The target was an RbsD/FucU family protein from Shinella oryzae.

Target sequence: MLIGIDPILTADLLHALKSMGHNDTIVIADRNFPASSLARRYLPLSGVDAPRVARAILSVMPLDEGPSPASAMTTAAADGRNAVTKELEQVVGQPLSLLTPPDFYAEATKAYMIVQSGEPRFYGNLILRKGVLPPQ

Starting nanobody, numbered sequentially along the chain: EVQLVESGGGLVQAGGSLRLSCAASGSTSDSLTWRWYRQAPGKQRELVASINFVGRKYYVDSVKGRFTISRDNAENTLYLQMNSLKPEDTAVYYCWDGDTENPDKEYWGQGTQVTVSS

Predicted structure:
């Protein structure tokens, strides 16, 4: 365990987050997502839901400052959102870009890592784009 | 149950500044994100700015560079500093807080009127 580091940030997850460069992406996937088959790097975290994984990652990883730094999978609802989408927007702190499942899958194959959470809700999937830390 | 009370609105000439405050009270204030919304007469309520649990700020394009959102967790207070105000900023401004466990529960303040005269 590390002081000041969220306990769900495993050594493998921290290694991945540190190794990612500017504009690399990481996917947080629900438990039904085809993560192992699509991932360049696969990490299971089955004991936690997607918003909890997102909170842990965002506690240490800067988001990109450009357009669309975070994307979610669109749902069949009128506004394309459901309960888990809204929770993910709360964690990120801004509106998420909505991708259809095929577009989401295409972007997921480009991600540095896919973290498969234990999220039981449908469409509980998020893509985060790593930003930069400004010079001091 | 969270209660939100906005203050700091008023009448100001174009180019002027106002600082809005939103004091939160009640049960839990473990909000991941706080937001400011506004609603002009005859229009739908629109997002203005938000701040998340790590202090990342988001602004809609129409206010970017002129408005600054901030929070004081010790005083459980959200702020909106509004500079270079324009007549199109005239609206009722609302503080918003979403329930961390139930995204269908959201808390709204009563609103504070901001009027910008030309």
């Amino acid at each position: 365990m590390l002081i000041g580091i969220d306990p769900i940030l495993t050594a493998d997850l921290l290694h991945a987050l540190k190794s990612m460069g500017h504009n690399d992406t990481i996917v947080i996937a629900d438990r039904n997502f085809p993560a192992s088959s699509l991932a360049r790097r696969y990490l299971p975290l089955s004991g936690v839901d997607a918003p909890r994984v997102a909170r842990a990652i965002l506690s240490v990883m800067p988001l990109d400052e450009g357009p669309s730094p975070a994307s979610a999978m669109t749902t069949a609802a009128a506004d394309g959102r459901n309960a888990v989408t809204k929770e993910l927007e709360q964690v990120v702190g801004q509106p998420l870009s909505l991708l259809t499942p095929p577009d989401f899958y295409a972007e997921a194959t480009k991600a540095y890592m896919i973290v498969q959470s234990g999220e039981p809700r449908f469409y509980g999937n998020l893509i985060l784009r790593k930003g930069v830390l400004p010079p001091q | 149950e969270v209660q939100l009370v906005e203050s700091g609105g008023g009448l100001v000439q174009a180019g002027g500044s106002l600082r809005l405050s939103c004091a939160a009270s009640g049960s839990t204030s473990d909000s991941l994100t706080w937001r400011w919304y506004r609603q002009a007469p005859g229009k739908q309520r629109e997002l203005v700015a938000s701040i998340n649990f790590v202090g990342r700020k988001y602004y809609v394009d129409s206010v970017k560079g002129r408005f600054t959102i901030s929070r004081d967790n010790a005083e459980n207070t959200l702020y909106l500093q509004m500079n270079s105000l324009k007549p199109e900023d005239t609206a009722v401004y609302y503080c918003w807080d979403g329930d961390t466990e139930n995204p269908d529960k959201e808390y709204w303040g009563q609103g504070t009127q901001v009027t910008v005269s030309s």

All structures and binding effects were predicted in silico, and none was measured.

## Variant 1: V54Y, R56V, D104G

The prediction for V54Y, R56V and D104G together was that binding was sharply down. No reliable complex emerged. In the parent, CDR2 residue R56 formed a salt bridge with target E65 and hydrogen bonds to target Q94 and the L63 and D64 backbone, none of which a valine side chain can make. Binder V54 only grazed the target, and D104 had no consistent contact. Losing the arginine was a plausible cause, though the mutations were not separated.

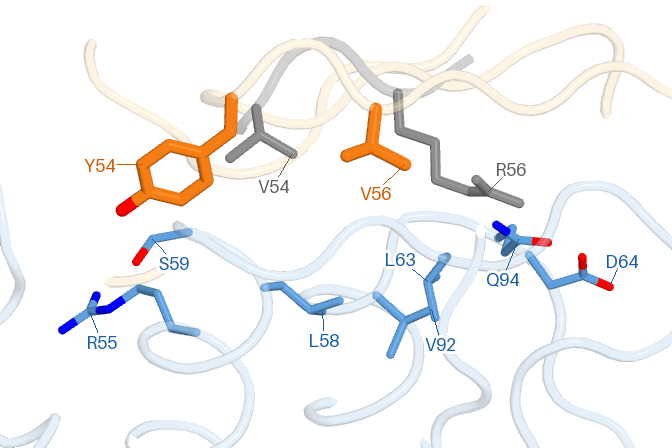
R56V and V54Y near target L58, S59, L63, D64 and Q94, with old side chains gray, new ones orange and target residues blue. These views use one predicted model apiece and draw its polar contacts as dashes; the text counts only contacts that most of the models share.

## Variant 2: G98Q

Under G98Q, predicted affinity for the target held about steady. This CDR3 glycine had hydrogen-bonded to target Q90 through its backbone, whereas glutamine packed against Q90, apparently an even trade. The parent was kept.

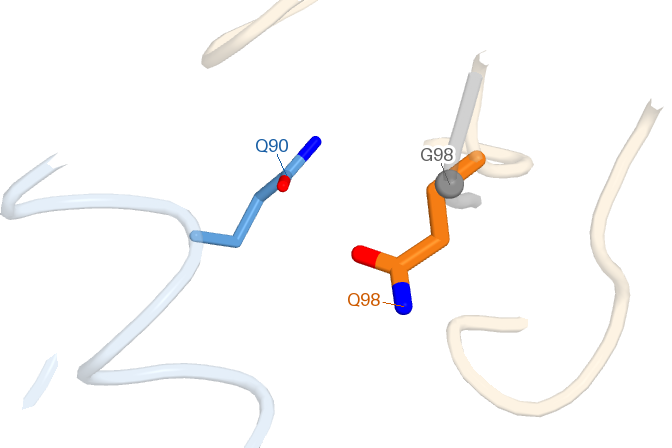
G98Q beside target Q90.

## Variant 3: R56Y

R56Y greatly weakened modelled affinity. Tyrosine still lay against target L63 and bonded to the D64 backbone, but the E65 salt bridge and the hydrogen bonds to Q94 and the L63 backbone disappeared. Binder T33 also stopped packing against target Q90. The site seemed to need arginine's charge and multiple hydrogen-bond donors more than bulk alone.

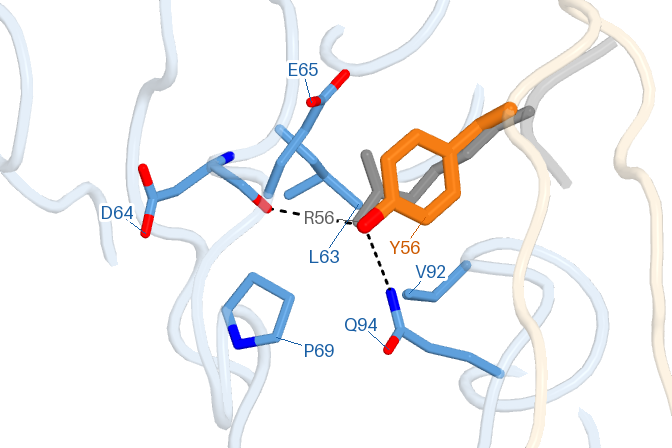
R56Y among target L63, D64, E65 and Q94.

## Variant 4: V54F, R56K, Y58H

For V54F, R56K and Y58H, the computed call was a steep fall in binding. The binder could not be placed with confidence. Lysine retained the charge at CDR2 position 56 but lacked arginine's branched bonding group. Histidine offered less surface than the tyrosine that had covered target Q94 and P95, and phenylalanine added bulk near target L58 and S59. Any of these could have contributed.

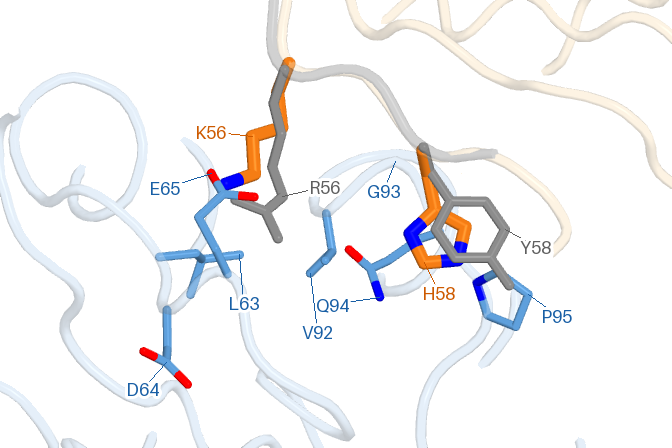
R56K and Y58H near target L63, D64, E65, Q94 and P95, with the variant overlaid on the parent's pose.

## Variant 5: F53Q

With F53Q, expected affinity went far down, and the binding mode became uncertain. The CDR2 phenylalanine had rested on R55, L58 and V91 of the target's helices. Polar, flexible glutamine was probably a poor substitute for a flat ring on that largely nonpolar surface.

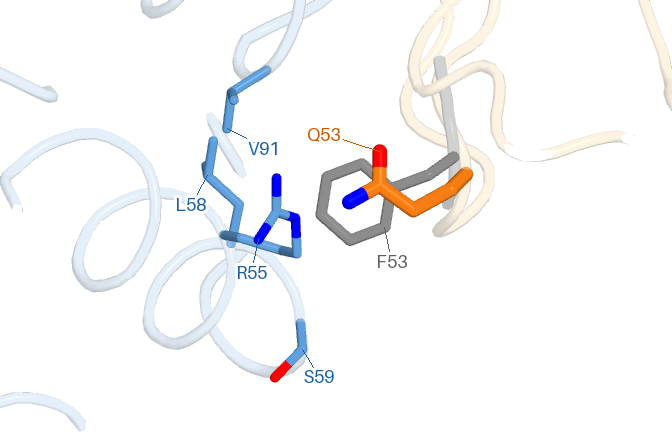
F53Q near target R55, L58, S59 and V91.

## Variant 6: N52V

N52V severely reduced predicted affinity. In CDR2, N52 had hydrogen-bonded to the backbone of target V91 and V92 while packing against V92. The variant gave no dependable structure, likely because valine, although similar in size, has no polar group to satisfy that backbone.

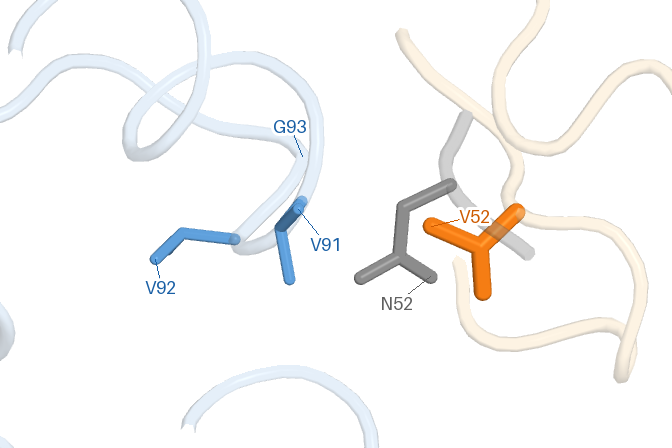
N52V next to target V91, V92 and G93.

## Variant 7: G98V

The call for G98V was that predicted binding was up. Valine packed against target Q90 in place of glycine's backbone hydrogen bond, while binder T33 lost its packing there. Glutamine had made the same contact without a gain, so the contacts alone did not explain the result. A compact, branched hydrophobe may have fitted better or stiffened CDR3. This variant became the parent.

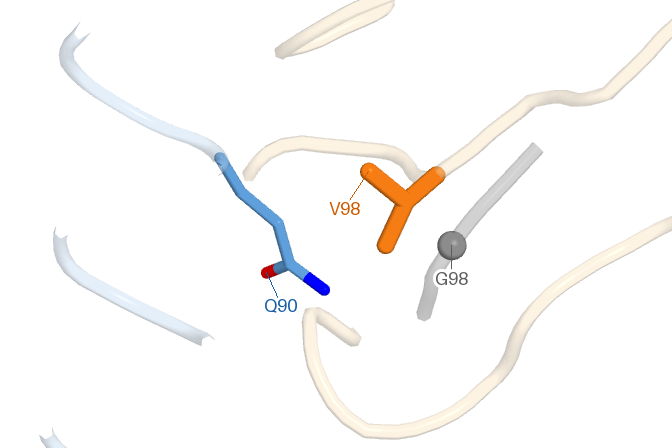
G98V beside target Q90.

## Variant 8: V54Y

Under V54Y alone, modelled affinity dropped steeply, leaving no trustworthy pose. Binder V54 had only brushed target L58 and S59, but a light contact need not mean spare room. A large ring may have crowded that helix or disturbed CDR2. This mutation could therefore have accounted for variant 1 even without the loss of binder R56.

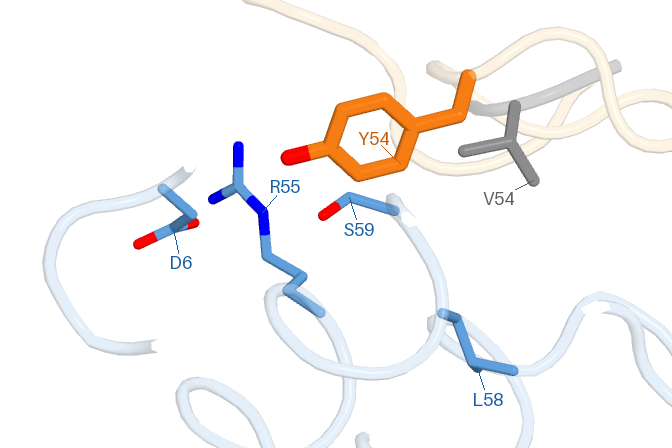
V54Y near target R55, L58 and S59.

## Variant 9: T33N, V54D, V98K

Combining T33N, V54D and V98K greatly lowered computed affinity. In the parent, CDR1 residue T33 bonded to the backbone of target Q90, and binder V98 packed on the same residue. The variant altered both and put a negative charge near target L58. With no credible complex to inspect, the loss could not be assigned to one mutation.

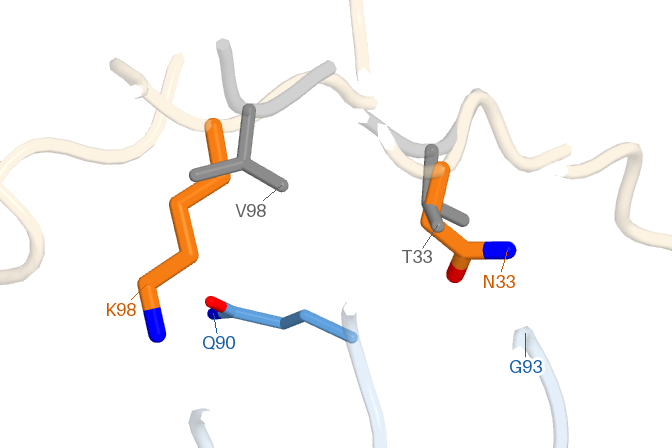
T33N and V98K near target Q90 and G93, with the variant overlaid on the parent's pose.

## Variant 10: L32F

For L32F, predicted binding was essentially flat. The CDR1 leucine had packed on target Q90 and V91, but phenylalanine made no lasting contact. In CDR3, T100 now touched target V91, and E101 packed against target R55 and formed a salt bridge with it. These gains may have offset the loss, and the parent was retained.

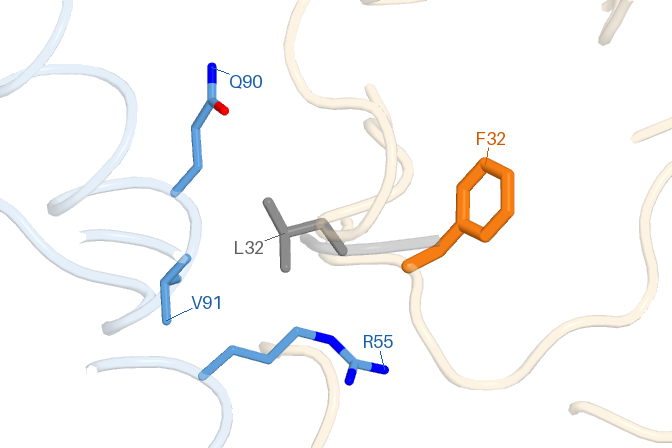
L32F near target R55, Q90 and V91.

## Variant 11: Y58G

With Y58G, affinity was predicted to fall heavily. Glycine removed the CDR2 ring that had lain across target Q94 and P95, and no convincing pose remained. Aromatic rings stack well on proline, so this packing probably helped anchor the binder on the target's loop.

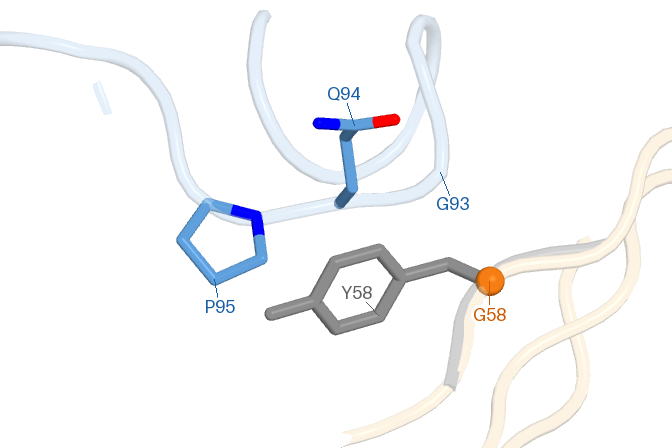
Y58G near target G93, Q94 and P95, with the variant overlaid on the parent's pose.

## Variant 12: F53L

F53L greatly weakened expected affinity. In this parent, binder F53 packed on target R55, L58 and S59. Leucine preserved its hydrophobic character, yet like glutamine it yielded no reliable complex. The two results suggested that the ring's size and flat shape mattered.

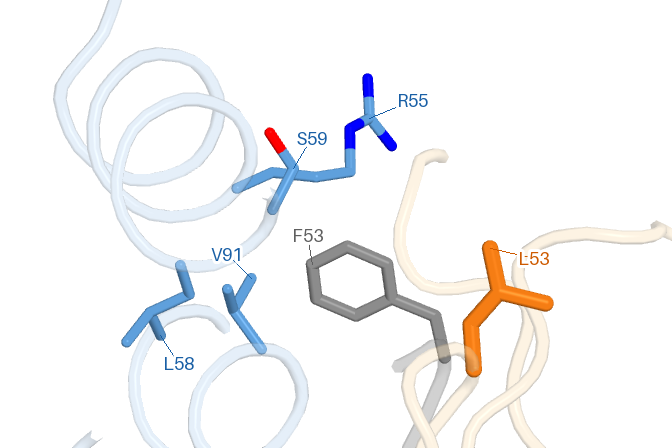
F53L near target R55, L58, S59 and V91, with the variant overlaid on the parent's pose.

## Variant 13: P103V

The prediction for P103V was that binding was up. The CDR3 proline had touched only target E87 in the parent, whereas valine reached A83, K86 and E87. Binder T33 gained packing on target Q90 and G93, and binder R35 formed a salt bridge with target E89. Replacing the rigid proline may have let the binder settle more fully against this helix. The mutation was carried forward.

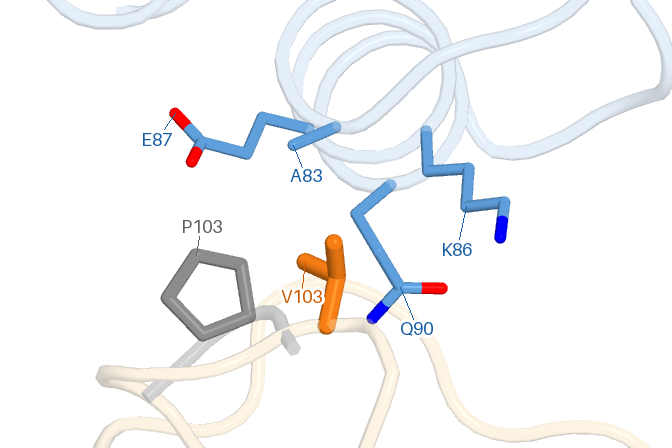
P103V near target A83, K86, E87 and Q90, with the parent overlaid on the new pose.

## Variant 14: T33S

Under T33S, computed affinity stayed about level. Serine kept both of binder T33's hydrogen bonds to target Q90 and added another, but lost the packing on target G93. The shared hydroxyl seemed to matter more than threonine's methyl group. The parent was unchanged.

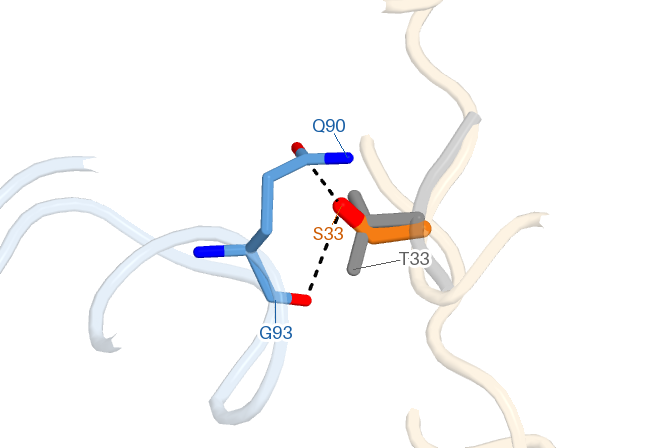
T33S beside target Q90 and G93.

## Variant 15: T33S, W34M, V103I

Together, T33S, W34M and V103I improved predicted affinity. Isoleucine kept valine's contacts with target A83, K86 and E87 and extended to Q90. Binder S33 bonded as in variant 14, and neither residue at CDR1 position 34 made steady contact with the target. Since T33S alone had been neutral, the longer hydrophobe was a plausible contributor, but an indirect effect of W34M could not be excluded. All three mutations entered the parent.

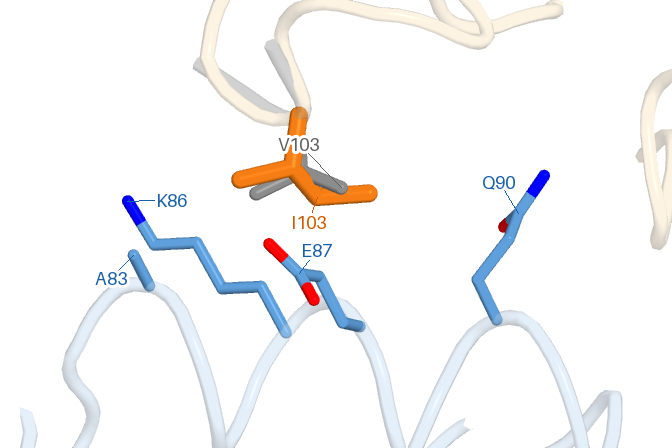
V103I against target A83, K86, E87 and Q90.

## Variant 16: S33K, V98T, D104P

For S33K, V98T and D104P, modelled binding was far down, with no well-defined pose. Lysine replaced the small hydroxyl side chain bonded to target Q90, and threonine made the neighboring contact at binder position 98 more polar. Proline removed the salt bridge that binder D104 by then formed with target K86. Their separate effects were unresolved.

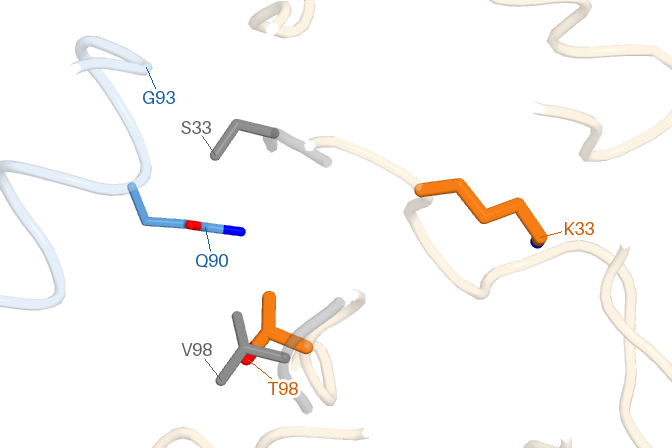
S33K and V98T near target Q90 and G93, with the variant overlaid on the parent's pose.

## Variant 17: I103F

With I103F, predicted affinity went down sharply. Phenylalanine touched target E87 and Q90 but lost A83 and K86. Binder S33 also lost its packing and its own backbone's hydrogen bond to Q90, although binder L32 gained contact with target R55. The ring was probably too bulky for a spot that had accommodated valine and isoleucine.

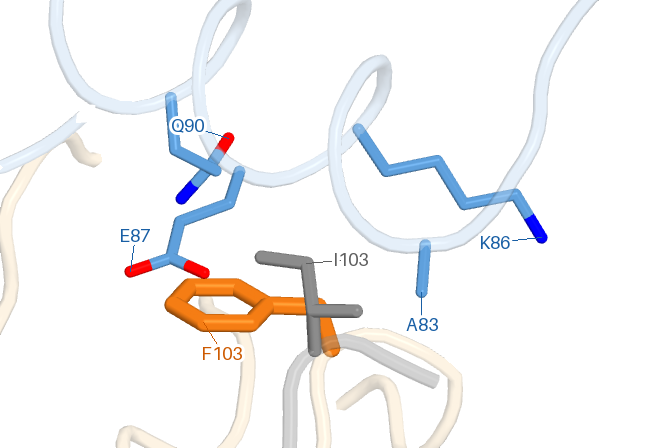
I103F near target A83, K86, E87 and Q90.

## Variant 18: L32H

L32H weakened computed affinity. Histidine only skimmed target Q90, where leucine had packed on both Q90 and V91. Binder S31 gained a backbone hydrogen bond to target R55, but binder S33 lost a bond to Q90. Like phenylalanine, histidine failed to reproduce leucine's packing, this time apparently with too little compensation.

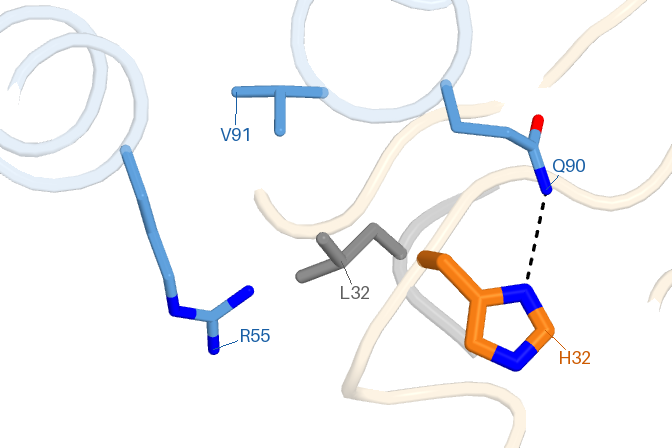
L32H near target R55, Q90 and V91.

## Final design

The best design was variant 15, which carried T33S, W34M, G98V and P103I relative to the start. It was predicted to bind far better than the starting nanobody, with a confidently modelled interface.

Final sequence: EVQLVESGGGLVQAGGSLRLSCAASGSTSDSLSMRWYRQAPGKQRELVASINFVGRKYYVDSVKGRFTISRDNAENTLYLQMNSLKPEDTAVYYCWDVDTENIDKEYWGQGTQVTVSS

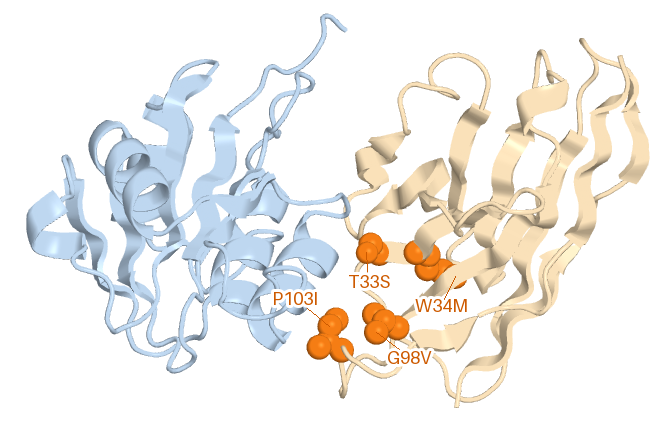
The whole final complex, with the target pale blue, the binder pale orange and the side chains that differ from the start as orange spheres.

## What the target wanted

The predictions favored keeping CDR2 intact. Binder N52 supplied an amide for the target's V91 and V92 backbone, F53 a ring for the patch around target L58, R56 a charged bonding group for target L63, D64, E65 and Q94, and Y58 a ring for target Q94 and P95. Binder V54 was best left as it was, despite its light contact.

Around target Q90 and its helix, the predictions favored modest side chains on the binder: leucine at 32, serine or threonine at 33, valine at 98, and isoleucine or valine at 103. Salt bridges from binder R35 to target E89 and from binder D104 to target K86 accompanied this packing, though neither was tested alone.

The changes to avoid, on these predictions, were removing the rings at binder positions 53 and 58, replacing N52 or R56, adding a large ring at 54 or 103, and placing histidine at 32.